Replacements in a minibinder against a Paenibacillus DUF2513 domain-containing protein

The target is a DUF2513 domain-containing protein from Paenibacillus.

Target sequence: MKRDMELVIRILKVIEEYYTSRSFSLGLEDEGYEDVIVQYHLRIMTEAGLIIIDDVSTLADGKYYINGMTWYGHDFLDSARNEKVLTAAKEKAESKGFDFKSLPIDIIKELLTEGVKNLLECNVTK

Starting binder sequence: SAEEQLAENLRKIRGVEAGYEARLAALKAAGASSEEILSAMLDFQSDVPNLLLLFKGQGDEEAMVEAHKMHDKHQKDFMRQIKKVGEERAAAQ

Predicted structure:
């Protein structure tokens, strides 16, 4: 299964809107995402440090309940949803021959951070 | 025994579901808001992993499958309520 960054952002937005310290299961079939794809993304997003899950998988099926978003997940979401920031980060990657969405997650975050700094004319480095 | 453990676990599943269904019916009869109904659904959602983690620790795979079936039965209603509350929140802005 390929990593889908639009689904990652959608999942982060759902957590931001509805998570209130109560674990919940997410299904996005009405948005055209098969459950196996959503569950795969919940697992890899946890591995990337974006979210927290409860692993309630059976022997046959991976199944995860959302149990929060990390500070890194919030920072990632906030920078990625700004259209000017996202566009700048994508254009920088593409100008060097890279597909932005296929970059390592840490590099994606660095490009987003650079985009934020440029828009704010900020001299602080992170 | 494994058979006795499964029977007890199935009773727990049915008890959690019955409690949820009764609570939801009472809220709807009282004219509860969409936010109150969502809150009740979220409480139910959080009860399910508690059962699943218990059954996983016991090695009761059949109970885990039955708890997932019980959850799946209610998942469409939960996601519909999420969408309804989201639309109401957006309209209130």

The structures and the effects on binding described here all come from computation, not measurement.

The first round is Asp72Asn/Ile82Glu, both in the binder's third helix. Asp72 has no steady contact with the target, while Ile82 rests against target Tyr18 and shares a backbone hydrogen bond with it. The predicted interface is far less stable than that of the starting design, which remains the running best. The variant cannot be placed on the target with confidence. A charged glutamate may be a poor neighbour for the tyrosine ring, but the two replacements cannot be judged separately.

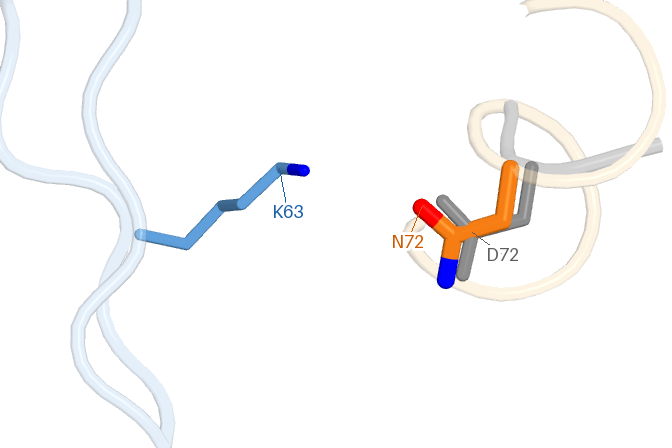
Asp72Asn near target Lys63, overlaid on the earlier design's pose, with the old side chain gray, the new one orange and target residues blue. These views use one predicted model apiece and draw its polar contacts as dashes; a bond that most other predictions lack is treated as absent in the text.

Leu42Ile/Lys56Phe alters the second helix, where Leu42 lies against target Arg22 and Phe24, and Lys56 forms a salt bridge and a hydrogen bond with target Asp55. The pair is predicted to yield a much looser binder and is dropped. No reliable binding pose emerges. Phenylalanine cannot make the salt bridge, and isoleucine branches closer to the backbone than leucine, so either could be responsible.

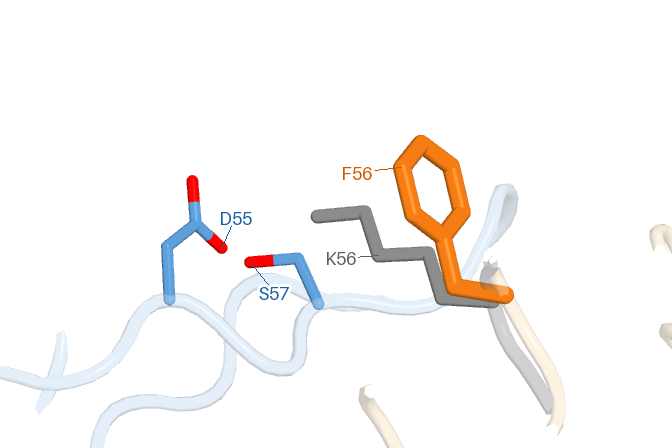
Lys56Phe near target Asp55 and Ser57, overlaid on the earlier design's pose.

Leu52Arg replaces a second-helix leucine that touches target Val56. The variant is predicted to bind less strongly than the running best and is not kept. The arginine contacts target Val56 and Tyr65 and forms a salt bridge with target Asp61. However, binder Lys56, Glu61 and His68 lose their hydrogen bonds to the target backbone, which suggests that the long side chain gains its contacts at its neighbours' expense.

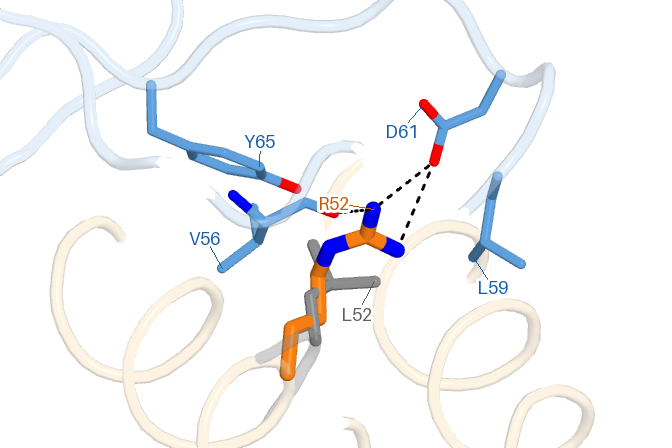
Leu52Arg with target Val56, Leu59, Asp61 and Tyr65.

Met64Ser shortens a third-helix residue that only grazes target Val56, Ser57 and Thr58. Predicted affinity falls sharply, so the methionine stays. The serine just brushes target Thr58, and further away binder Ser39, Leu42 and Ser46 lose contacts with target Arg22. The local contacts do not explain so large an effect, though methionine may help hold the binder's helices in position.

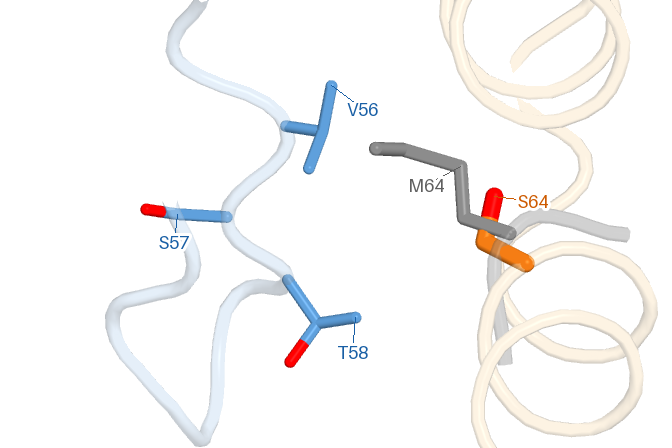
Met64Ser with target Val56, Ser57 and Thr58.

Leu42Asn puts a small polar side chain in place of the leucine that meets target Arg22 and Phe24. The modelled interface is much less stable, and the replacement is discarded. The asparagine has no steady target contact, binder Ser39 loses its hydrogen bonds to target Arg22, and binder Gln45 no longer rests on target Phe24. Leucine probably supplies a nonpolar surface that holds this target loop in place.

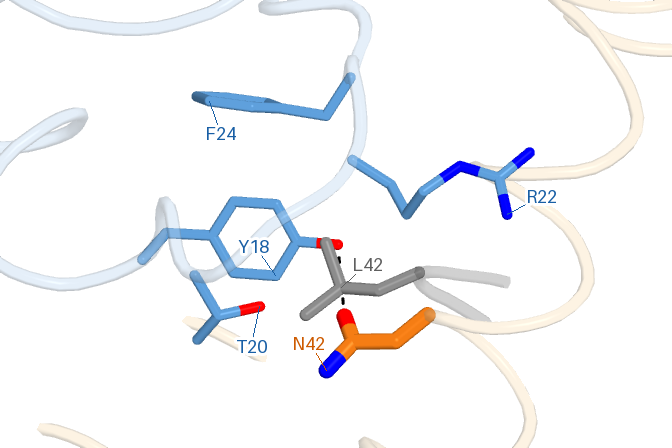
Leu42Asn with target Tyr18, Thr20, Arg22 and Phe24.

Ser39Asp/Ile82Met changes a second-helix serine that hydrogen-bonds to target Arg22, along with the isoleucine against target Tyr18. The pair yields a tighter binder in the prediction and becomes the running best. Asp39 keeps the backbone hydrogen bond and forms a salt bridge with target Arg22, while Met82 makes the same kinds of contact as isoleucine. The charge pairing is a plausible source of the gain, but neither replacement is tested alone.

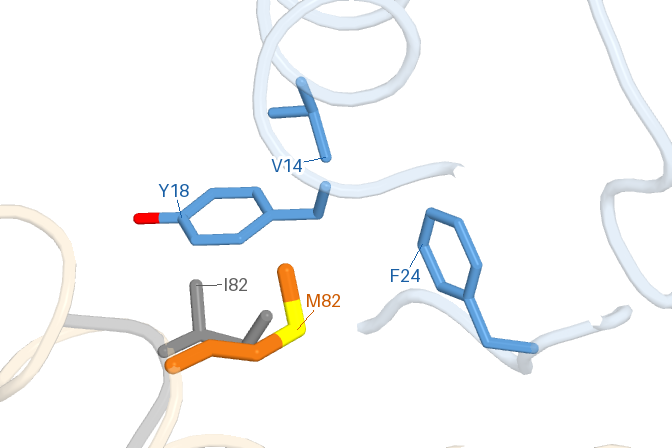
Ile82Met with target Val14, Tyr18 and Phe24.

Leu42Arg, made on this new running best, again replaces the leucine beside target Arg22 and Phe24. The variant is expected to bind far less strongly and is set aside. The new arginine hydrogen-bonds to the backbone of target Tyr18, but gives up target Phe24 and brings a positive charge close to target Arg22. Binder Asp39, Ser46 and Arg89 also lose backbone hydrogen bonds. Charge repulsion probably compounds the loss of nonpolar packing.

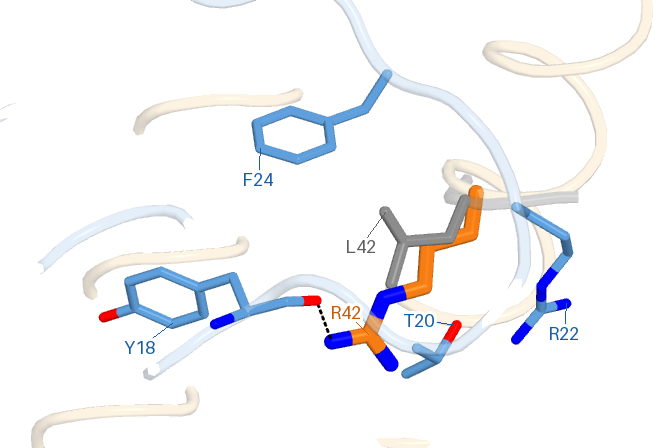
Leu42Arg with target Tyr18, Thr20, Arg22 and Phe24.

Leu42Pro/Glu61Met combines a change to the same leucine with one to a third-helix glutamate that touches target Leu59. Computed affinity drops steeply, and neither is carried forward. The prediction finds no dependable placement on the target. Proline lacks the backbone NH that a helix needs and may distort the second helix, although a contribution from Met61 cannot be excluded.

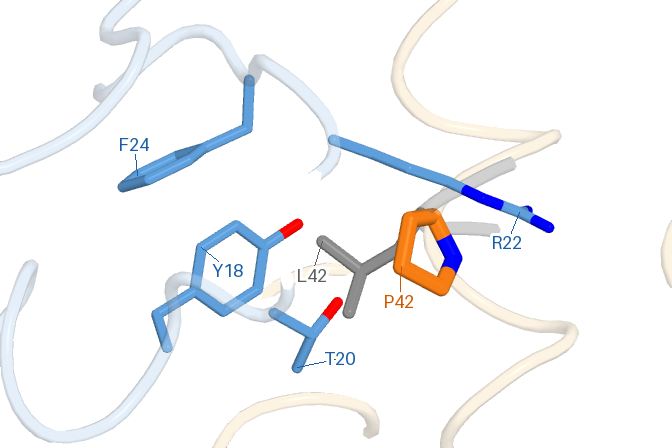
Leu42Pro with target Tyr18, Thr20, Arg22 and Phe24.

Leu38Ile exchanges a second-helix leucine, in only faint contact with target Tyr18, for its isomer. The predicted interface is far less stable, and Leu38 is retained. The isoleucine makes no steady target contact, and binder Leu42 loses its contact with target Phe24. The different branching may disturb how Leu42 sits, though the contacts only partly account for the size of the loss.

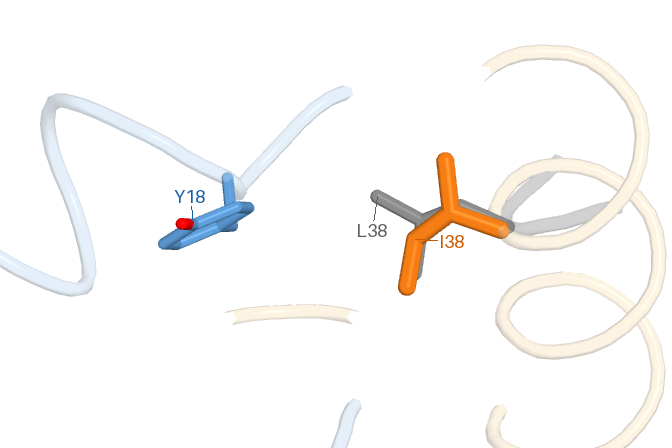
Leu38Ile with target Tyr18.

Leu42Asp/Phe78Leu replaces two residues that lie against target Phe24, one from each of the second and third helices. The result is a looser binder in the prediction, and the running best stands. Asp42 hydrogen-bonds to target Tyr18 and forms a salt bridge with target Arg22, while Leu78 only skims target Tyr18 and Ser25. Neither covers target Phe24. The salt bridge may explain why the loss is milder than with Asn42 or Arg42, but it does not appear to make up for the missing packing.

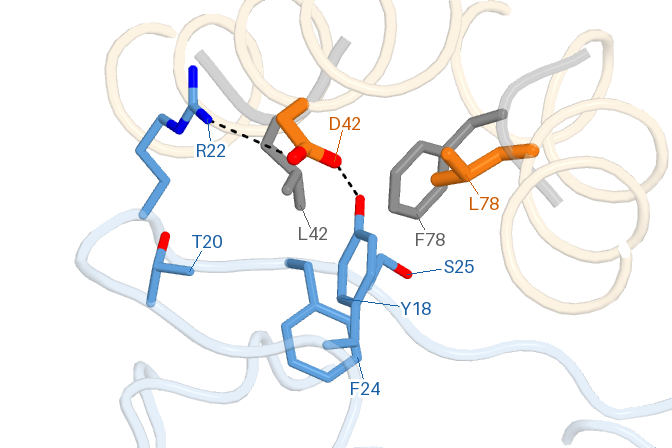
Leu42Asp/Phe78Leu with target Tyr18, Thr20, Arg22, Phe24 and Ser25.

Pro49Asn replaces a proline within the second helix that touches target Asp54 and Tyr65. The variant is predicted to bind more strongly and takes over as the running best. The asparagine hydrogen-bonds to target Ser23 and Asp54 while staying against target Tyr65. Binder Leu52, Met64 and Met79 gain contacts with target Tyr65, Val56 and Gly27 respectively, though binder Val48 loses its contact with target Tyr65. A compact amide seems well suited to this polar spot, and removing the proline may also relax the helix.

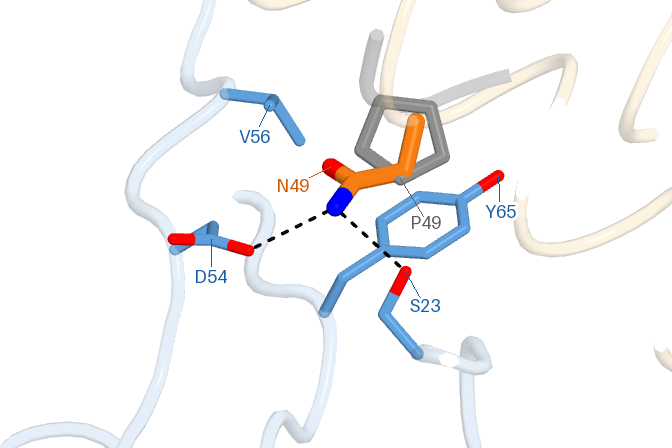
Pro49Asn with target Ser23, Asp54, Val56 and Tyr65.

Asn49Tyr enlarges the residue that now links target Ser23 and Asp54. Predicted affinity slips, so the asparagine stays. The tyrosine hydrogen-bonds to target Asp54 and Asn67 but not to target Ser23. Binder Ser46 loses its backbone hydrogen bond with target Ser23, and binder Leu53 comes away from target Asp54 and Val56. The ring is probably too bulky to let the helix sit as close.

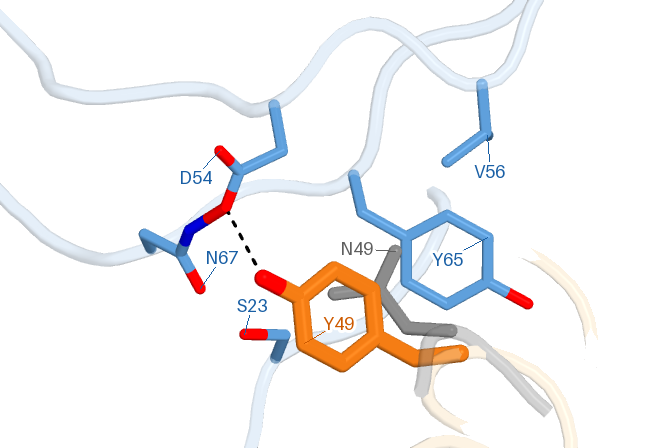
Asn49Tyr with target Ser23, Asp54, Val56, Tyr65 and Asn67.

Leu52Ala/Met82Gln trims the leucine against target Val56 and Tyr65 and makes the residue beside target Tyr18 polar. The modelled interface is less stable, and the pair is dropped. Ala52 touches only target Val56. Gln82 keeps the methionine's contacts, but nearby binder Met79 loses target Leu26, and binder Gly86 loses its backbone hydrogen bond with target Tyr18. Reduced nonpolar surface at either position could be the cause.

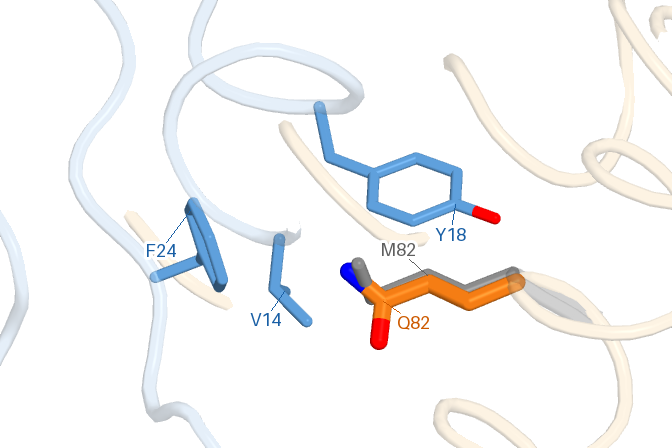
Met82Gln with target Val14, Tyr18 and Phe24.

Gln45Arg/Met79Tyr changes a second-helix glutamine that touches target Phe24 and hydrogen-bonds to the backbone of target Ser25, plus a third-helix methionine against target Leu26 and Gly27. The pair is predicted to yield a looser binder and is not kept. Arg45 still touches target Phe24 but lacks the hydrogen bond, and Tyr79 contacts target Asp30 instead of the methionine's partners. Binder Ser46, Gln75 and Phe78 also lose contacts along the target loop from Ser23 to Ser25, which suggests that one or both larger side chains fit poorly there.

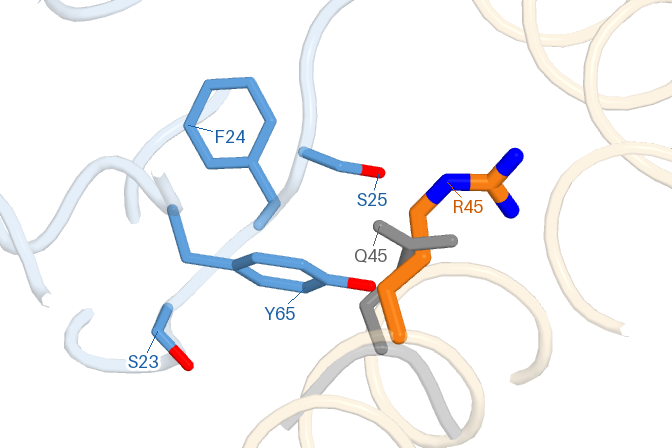
Gln45Arg with target Ser23, Phe24, Ser25 and Tyr65.

Glu61Gln/His68Asn alters two third-helix residues. Glu61 touches target Thr58 and Leu59 and hydrogen-bonds to the latter's backbone, while His68 hydrogen-bonds to the backbone of target Val56 and touches target Lys63. The variant is predicted to bind about as strongly as the running best, which is left unchanged. Gln61 has no steady contact, and Asn68 hydrogen-bonds to target Lys63. Either the original contacts contribute little or the new ones offset their loss.

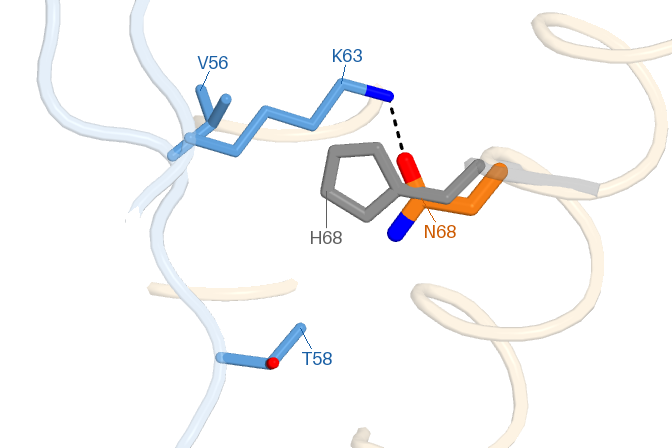
His68Asn with target Val56, Thr58 and Lys63.

Leu42Phe/His71Asn replaces the leucine against target Arg22 and Phe24 and a third-helix histidine against target Ser25. Predicted affinity is roughly preserved, and the running best stays as it is. Phe42 keeps the leucine's partners and adds target Tyr18, and Asn71 hydrogen-bonds to target Ser25 and Tyr65. Binder Ser46 loses its backbone hydrogen bond and binder Lys56 its salt bridge. Phenylalanine apparently can supply the nonpolar surface needed at position 42, at least alongside Asn71.

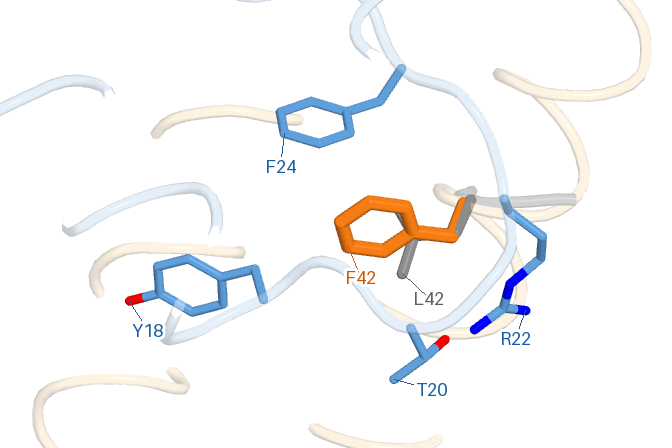
Leu42Phe with target Tyr18, Thr20, Arg22 and Phe24.

The best design overall carries Ser39Asp/Pro49Asn/Ile82Met. Its interface is confidently predicted, and it is expected to bind far better than the starting design.

Final binder sequence: SAEEQLAENLRKIRGVEAGYEARLAALKAAGASSEEILDAMLDFQSDVNNLLLLFKGQGDEEAMVEAHKMHDKHQKDFMRQMKKVGEERAAAQ

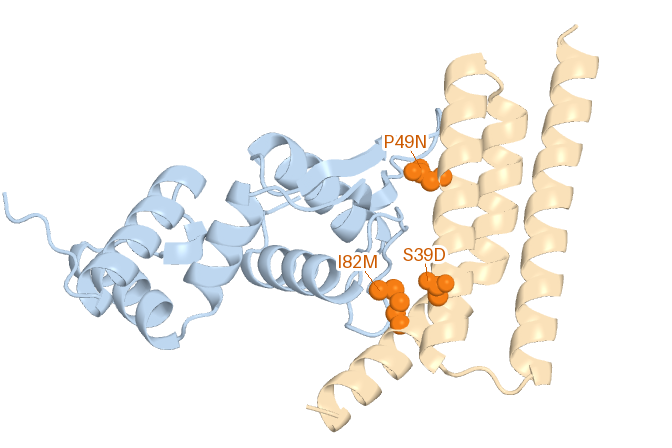
The whole final complex, with the target pale blue, the binder pale orange and the side chains that differ from the start as orange spheres.

The predictions favor a binder whose second and third helices enclose the target loop from Arg22 to Gly27. Binder position 42 does best with leucine, or possibly phenylalanine, against target Arg22 and Phe24, supported by binder Leu38 and Phe78. The favored design pairs target Arg22 with binder Asp39 and Asp43, meets the loop's backbone with binder Gln45, Ser46 and Gln75, and lays nonpolar binder Met79 and Met82 against target Leu26 and Tyr18 respectively. Toward target Asp54 to Val56, the predictions favor a compact hydrogen-bonding asparagine at binder position 49 and leucine at 52, with Lys56 and Met64 retained. Binder positions 61, 68 and 71 appear more tolerant of polar replacements.

The predictions disfavor polar or charged side chains at binder position 42, isoleucine at 38, serine at 64, tyrosine at 49 and arginine at 52. Proline or isoleucine at 42, polar residues at 82 and larger residues at 45 and 79 are also suspect, though each is tested only in a pair. Throughout, a new hydrogen bond or salt bridge tends to be favored only when the surrounding packing and backbone hydrogen bonds largely survive.